Client: The target is a Nostoc response regulator: MPIPNTSTLEGLRVLVVDDDLDSCTWMTCLLEFYGIEVHSTFTVHQALATFVELRPDLVLSDIAMPGEDGYSLLRQIRQIEDRLDKSTPVIAVTGLGKLEARFSKLQARFDQWLLKPVDIDELIRAIAHLTGRSILISELTSSY

My starting antibody Fv is: VH: QVQLQESGPGLVKPSETLSLTCTVSGFSIDGKPWHWVRQAPGKGLEWLGVILGGRLTKFNTPFTSRLTISVDTSKNQFSLKLSSVTAADTAVYYCARRVSKVVSHWGQGTLVTVSS VL: EIVLTQSPDFQSVTPKEKVTITCRASQSVSYLLHWYQQKPDQSPKLLIKHASTLASGIPSRFSGSGSGTDFTLTINSLEAEDAATYYCQQENFYRMTFGQGTKLEIK

Predicted complex (target, then binder):
Amino acid sequence: MPIPNTSTLEGLRVLVVDDDLDSCTWMTCLLEFYGIEVHSTFTVHQALATFVELRPDLVLSDIAMPGEDGYSLLRQIRQIEDRLDKSTPVIAVTGLGKLEARFSKLQARFDQWLLKPVDIDELIRAIAHLTGRSILISELTSSY
Amino acid sequence: QVQLQESGPGLVKPSETLSLTCTVSGFSIDGKPWHWVRQAPGKGLEWLGVILGGRLTKFNTPFTSRLTISVDTSKNQFSLKLSSVTAADTAVYYCARRVSKVVSHWGQGTLVTVSS
Amino acid sequence: EIVLTQSPDFQSVTPKEKVTITCRASQSVSYLLHWYQQKPDQSPKLLIKHASTLASGIPSRFSGSGSGTDFTLTINSLEAEDAATYYCQQENFYRMTFGQGTKLEIK
Repeated sequence: MPIPNTSTLEGLRVLVVDDDLDSCTWMTCLLEFYGIEVHSTFTVHQALATFVELRPDLVLSDIAMPGEDGYSLLRQIRQIEDRLDKSTPVIAVTGLGKLEARFSKLQARFDQWLLKPVDIDELIRAIAHLTGRSILISELTSSY
Repeated sequence: QVQLQESGPGLVKPSETLSLTCTVSGFSIDGKPWHWVRQAPGKGLEWLGVILGGRLTKFNTPFTSRLTISVDTSKNQFSLKLSSVTAADTAVYYCARRVSKVVSHWGQGTLVTVSS
Repeated sequence: EIVLTQSPDFQSVTPKEKVTITCRASQSVSYLLHWYQQKPDQSPKLLIKHASTLASGIPSRFSGSGSGTDFTLTINSLEAEDAATYYCQQENFYRMTFGQGTKLEIK
């Protein structure tokens, strides 16, 4: 499916957090196809440092990471923002929905929750919705 | 030692479809961006398009209605189809690997002549 | 679309001399401008990436500079094997454009 020359998501800055290099690489390639500026990090500590410096429009985070996890990342982001009266969207991406069902209260703290393998249209709709962008039907792979 | 090799017919009749395949060795094509570039005789390099993930494509604007790019992961190949060709489509066609916004590897190129 | 304009289109040069080729972008590309060398009947070969970083195996007589819209490729002490066509290239979210090329010939 051809992507339009200019995407409605062009210029967004997204922080990707995943301890797996292949996952970060694929997500970076995908989001850049939509004109998104992607910054990838592999740990919660890197992500927090980058979050403060970059001030991204959205954070896309895996849940299961060694050491501190995606819930710990979300909590710390919210603590930073609580003092600033700001709220950056945080999307969780996870491989096992049954584990997330046990943590339904934790799931509700994220702005959105996506299951791996990530549906491209679901992800793009989520990013557009949470960043206040209108998505064109032509920007979706399932159109028509 | 990544290698790219173009293959396909060297002669195509006007109005027909030009079809080329790039075979990649030493590297899996899955989940990576792959490009096609061409060069008419005595002319410069012209970007044709890219495929990512076997289904997401971008095409240079003049080719949007005529160009198809596809992937066959089982054969580690990606392919180009250009429909309704004319003499203006005579060129050397290159497949290309993109790494960090540069073309890191070029195929050897294959000349396709559009002639009756 | 970002247009890259090279200068000159053609230059006949004497061995051992310094050669300068320019590439101008229609809008800023930061440092993300790349140079390729193409000898007759060969595929292009990456020469310089990200304005100034030599690709692996490229002789030190080649250098690149610039940022934003104005970029330069320099060959110090030209050698006969450097007779080729040189292209600049940029990428805007996977969409590539190339300069029109600069052909160097040896006198």

Where do they meet?

Consultant: Everything here, structures and outcomes alike, comes from prediction, without binding measurements. Numbering is sequential along each chain. The site centers on the target helix bearing Cys29, Glu32 and Phe33. Heavy CDR-H2 covers Phe33 and pairs with the backbone of the target's N-terminal tail, while light CDR-L3 lies against the helix's end.

Client: What does heavy L52M + L56V do?

Consultant: It ranks far worse than the start. These CDR-H2 leucines both touch target Phe33, with Leu52 also reaching Cys29 and Leu56 reaching Ile3. Flexible methionine and shorter valine may fit that hydrophobic patch poorly, but no reliable complex emerges, and neither can be blamed alone.

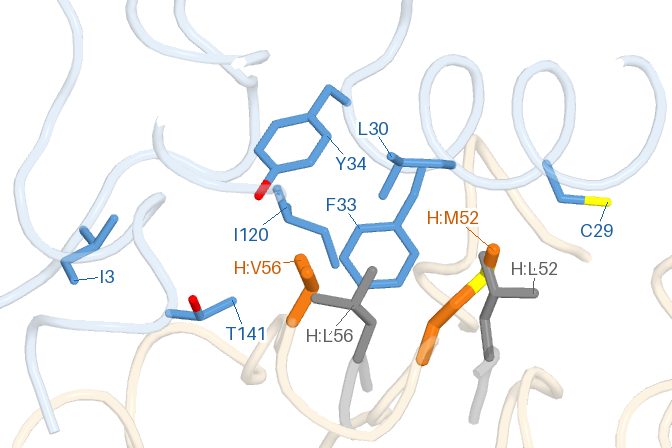
Heavy L52M + L56V near target Ile3, Cys29 and Phe33, with old side chains gray, new ones orange and target residues blue. In every panel, a dashed line is a polar contact in that particular model; only those that persist from model to model count as bonds in the text.

Client: And heavy T57P + F59I?

Consultant: Predicted affinity is lower, and the placement is uncertain. In CDR-H2, Thr57 makes backbone hydrogen bonds to target Met1 and Ile3, and Phe59 rests on target Pro2. Proline lacks an amide hydrogen and could disrupt that pairing, though its effect isn't isolated.

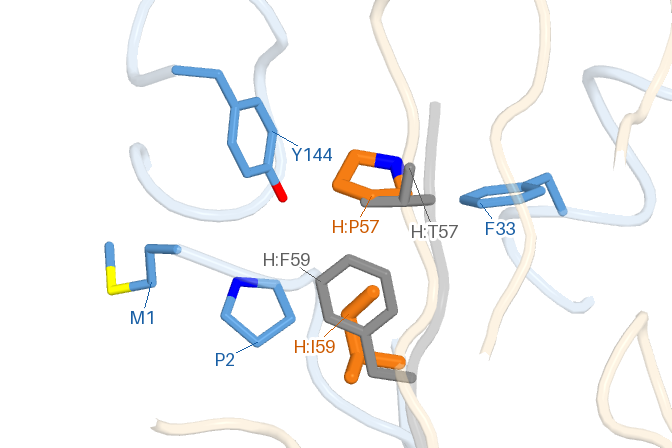
Heavy T57P + F59I beside target Met1 and Pro2.

Client: How about heavy K58R?

Consultant: It ranks about level and isn't kept. This CDR-H2 lysine touches target Ile3 and Phe33 and hydrogen-bonds to the latter's backbone. Arginine stays against Phe33 but bonds to the Ile3 and Pro4 backbone, apparently an even trade.

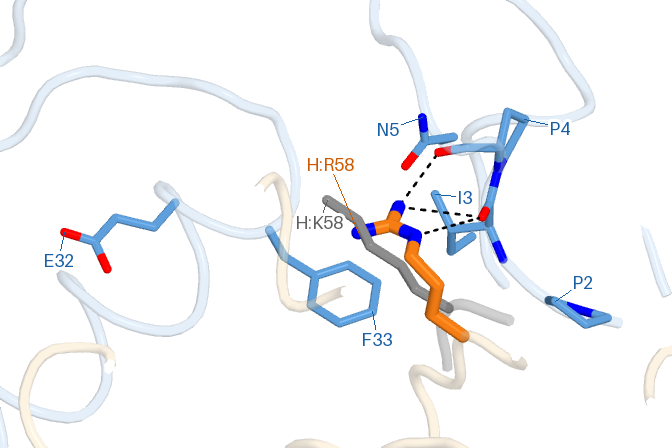
Heavy K58R with target Ile3, Pro4 and Phe33.

Client: What about heavy K58Y?

Consultant: That candidate comes out far behind in the prediction, with no dependable docking. Perhaps a rigid, neutral ring cannot replace a flexible, positive side chain reaching for backbone oxygens.

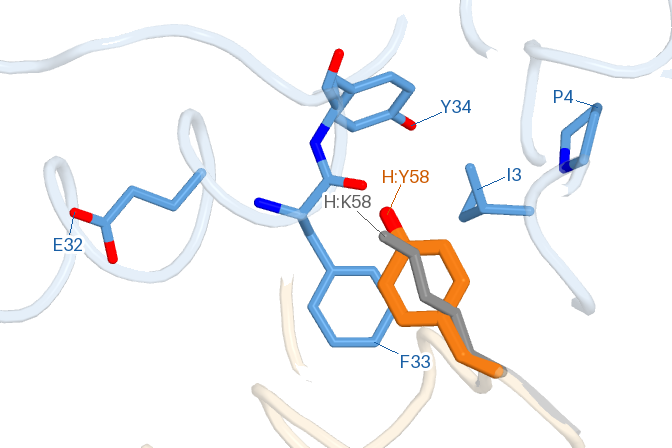
Heavy K58Y, overlaid on the earlier pose, near target Ile3 and Phe33.

Client: And heavy F59L?

Consultant: Predicted affinity is essentially unchanged, so the start remains the working design. Leucine gives up the ring's contact with target Pro2 and only grazes Asn5, suggesting that contact contributes little.

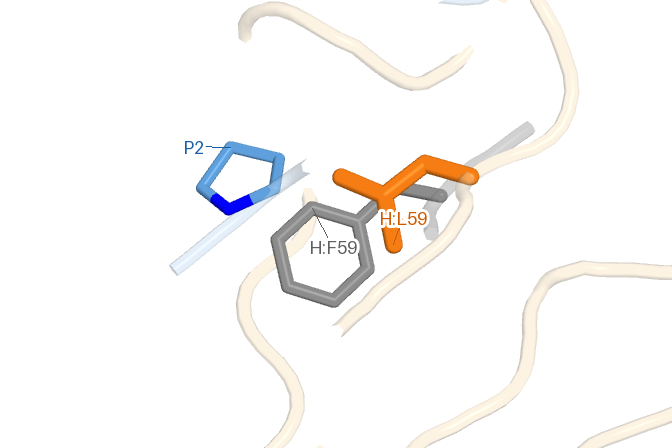
Heavy F59L beside target Pro2.

Client: What happens with heavy K101R?

Consultant: It is predicted to bind better and becomes the working design. The CDR-H3 lysine has no consistent partner, whereas arginine forms a salt bridge with target Glu32. The charge is the same, so the guanidinium group's reach and geometry probably matter.

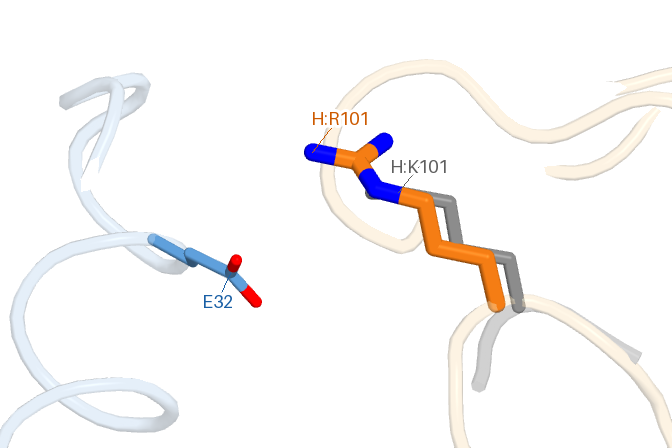
Heavy K101R beside target Glu32.

Client: How does light R95P fare?

Consultant: It ranks worse. This CDR-L3 arginine contacts target Asn5 at the start but has no stable partner in the working design, and neither does proline. Nearby light Phe93, however, loses its packing against target Glu32, Gly35 and Ile36, so proline may distort the loop.

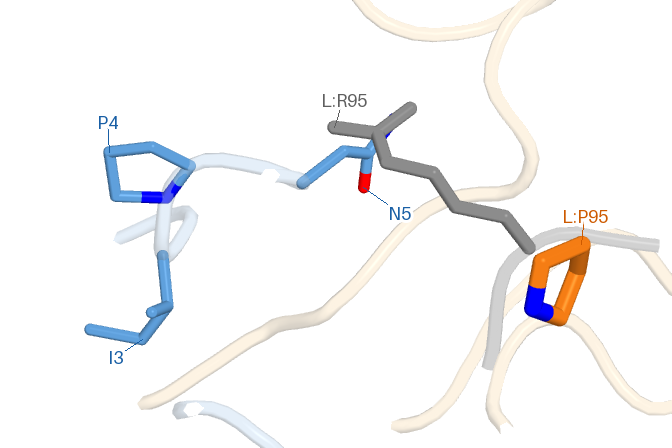
Light R95P near target Ile3, Pro4 and Asn5.

Client: And heavy K32Y + V99S?

Consultant: The pair is predicted to bind worse. Neither position, in CDR-H1 and CDR-H3 respectively, holds a lasting target contact before or after, so the contacts leave this unexplained.

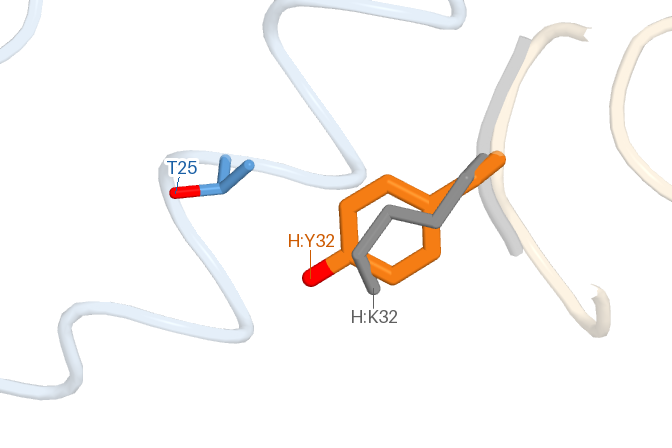
Heavy K32Y near target Thr25.

Client: What about light F93T?

Consultant: It is predicted to destabilize the complex. Phenylalanine lies across target Glu32, Gly35 and Ile36, while the smaller threonine only brushes the first two. Heavy Arg101 also loses its salt bridge, so the ring may help hold that pairing in place.

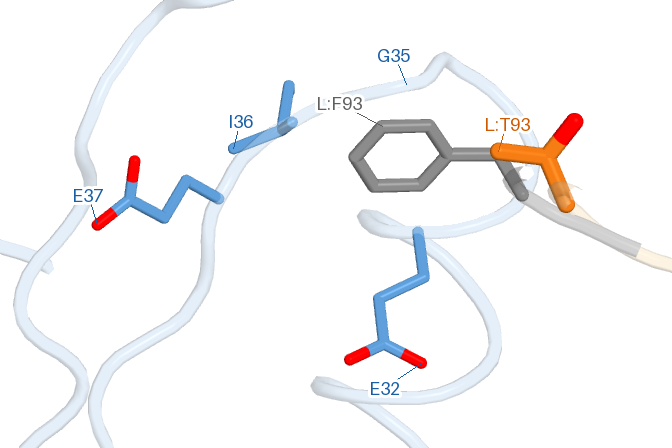
Light F93T with target Glu32, Gly35 and Ile36.

Client: And heavy G31V + L56E?

Consultant: Predicted affinity is much lower, and no trustworthy arrangement is found. Gly31 in CDR-H1 skims target Trp26, while heavy Leu56 nestles among target Ile3, Phe33 and Thr141. Burying a charge there could be costly, but valine might also strain or crowd CDR-H1.

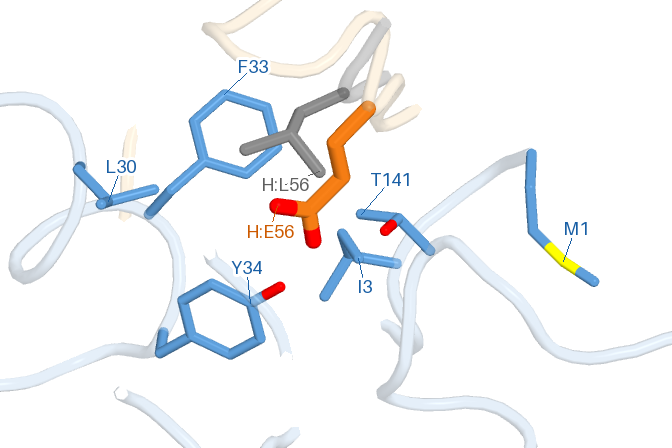
Heavy L56E, overlaid on the earlier pose, among target Ile3, Phe33 and Thr141.

Client: What does heavy R55I + R101Q give?

Consultant: A candidate that ranks far worse. Isoleucine cannot make the side-chain hydrogen bond from CDR-H2 Arg55 to target Thr141, and neutral glutamine cannot form the salt bridge to target Glu32. Either loss could matter, but the new geometry is too uncertain to read.

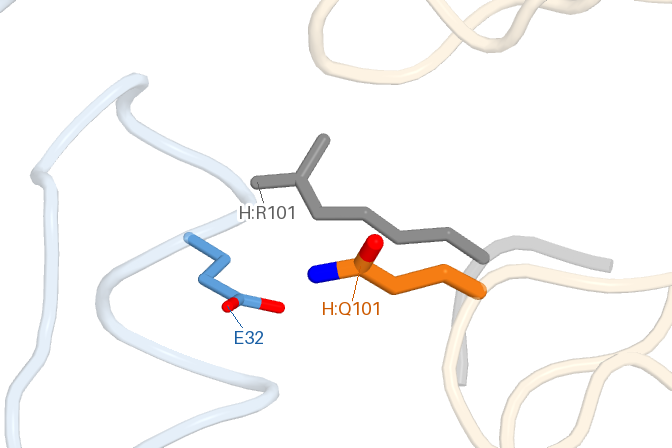
Heavy R101Q, overlaid on the earlier pose, beside target Glu32.

Client: How about light F93L?

Consultant: It falls far behind in the prediction. Of the ring's target contacts, leucine keeps only Gly35, and the heavy Arg101 salt bridge again disappears. Hydrophobicity alone seems insufficient, and the broad, flat ring is probably what fits.

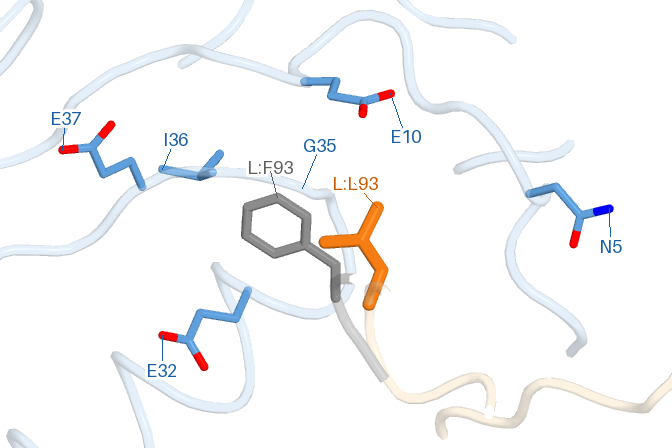
Light F93L with target Glu32, Gly35 and Ile36.

Client: And heavy V99S + light E91L?

Consultant: This ranks better, and both changes join the working design. Neither original residue engages the target consistently. Serine now lightly touches target Leu21 and Thr25, and the CDR-L3 leucine grazes target Glu32. Heavy Arg98 also settles against Thr25, and heavy Arg55 bonds to the target's Thr141 backbone. Removing a negative charge near Glu32 may ease repulsion, but neither change is tested alone.

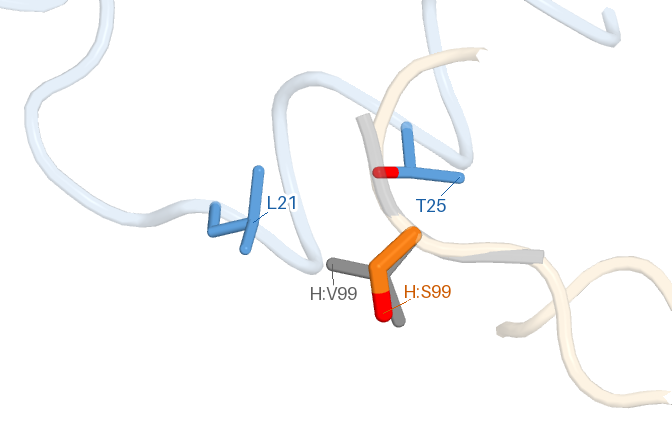
Heavy V99S near target Leu21 and Thr25, with the old binder overlaid on the new pose.

Client: What about heavy K32Y + S100E?

Consultant: Predicted affinity is higher, so both are kept. Where lysine merely brushes target Asp22 and Trp26, tyrosine packs against Asp22 and Thr25. In CDR-H3, glutamate retains serine's backbone hydrogen bond to target Thr25, and its longer side chain touches Cys24 and hydrogen-bonds to Thr28 and Ser40. These gains seem to outweigh losses that include a salt bridge from heavy Arg98 to target Glu32, though the credit cannot be divided.

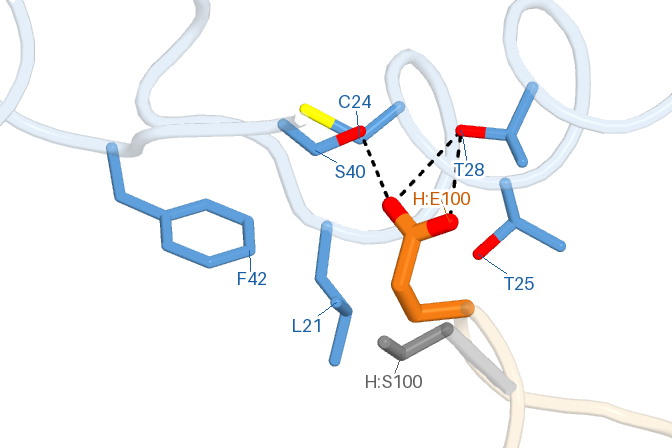
Heavy S100E with target Cys24, Thr25, Thr28 and Ser40.

Client: Which design leads overall?

Consultant: The one carrying heavy K32Y + V99S + S100E + K101R and light E91L, which is predicted to bind far better than the start: VH: QVQLQESGPGLVKPSETLSLTCTVSGFSIDGYPWHWVRQAPGKGLEWLGVILGGRLTKFNTPFTSRLTISVDTSKNQFSLKLSSVTAADTAVYYCARRSERVVSHWGQGTLVTVSS VL: EIVLTQSPDFQSVTPKEKVTITCRASQSVSYLLHWYQQKPDQSPKLLIKHASTLASGIPSRFSGSGSGTDFTLTINSLEAEDAATYYCQQLNFYRMTFGQGTKLEIK

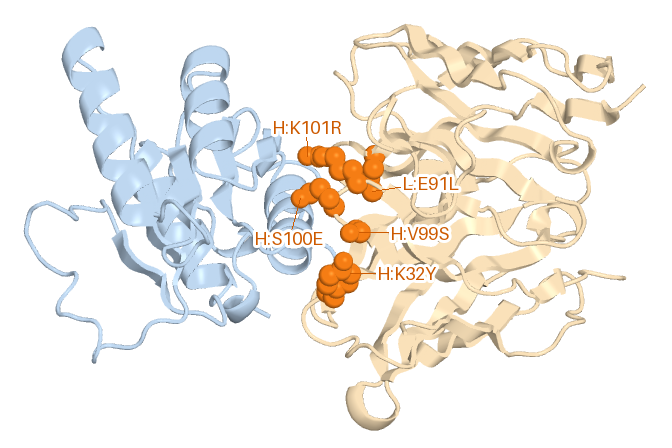
The final complex, with the target pale blue, the binder pale orange and changed side chains as orange spheres.

Client: So what does this target want?

Consultant: The predictions favor arginine at heavy 101 to pair with target Glu32, and phenylalanine at light 93 across the helix's end. Around target Phe33 and the tail, they favor keeping the leucines at heavy 52 and 56, lysine or arginine at heavy 58, and a backbone able to hydrogen-bond at heavy 57. Heavy 59 accepts phenylalanine or leucine.

Near target Thr25, heavy Tyr32 and Glu100 are favored as a pair, as are heavy Ser99 and light Leu91 along the helix. Context matters, since heavy K32Y + V99S ranks worse without those partners. Avoid smaller side chains at light 93 and tyrosine at heavy 58. On the weaker evidence of paired changes, also avoid a negative charge at heavy 56, proline at heavy 57 and a neutral residue at heavy 101.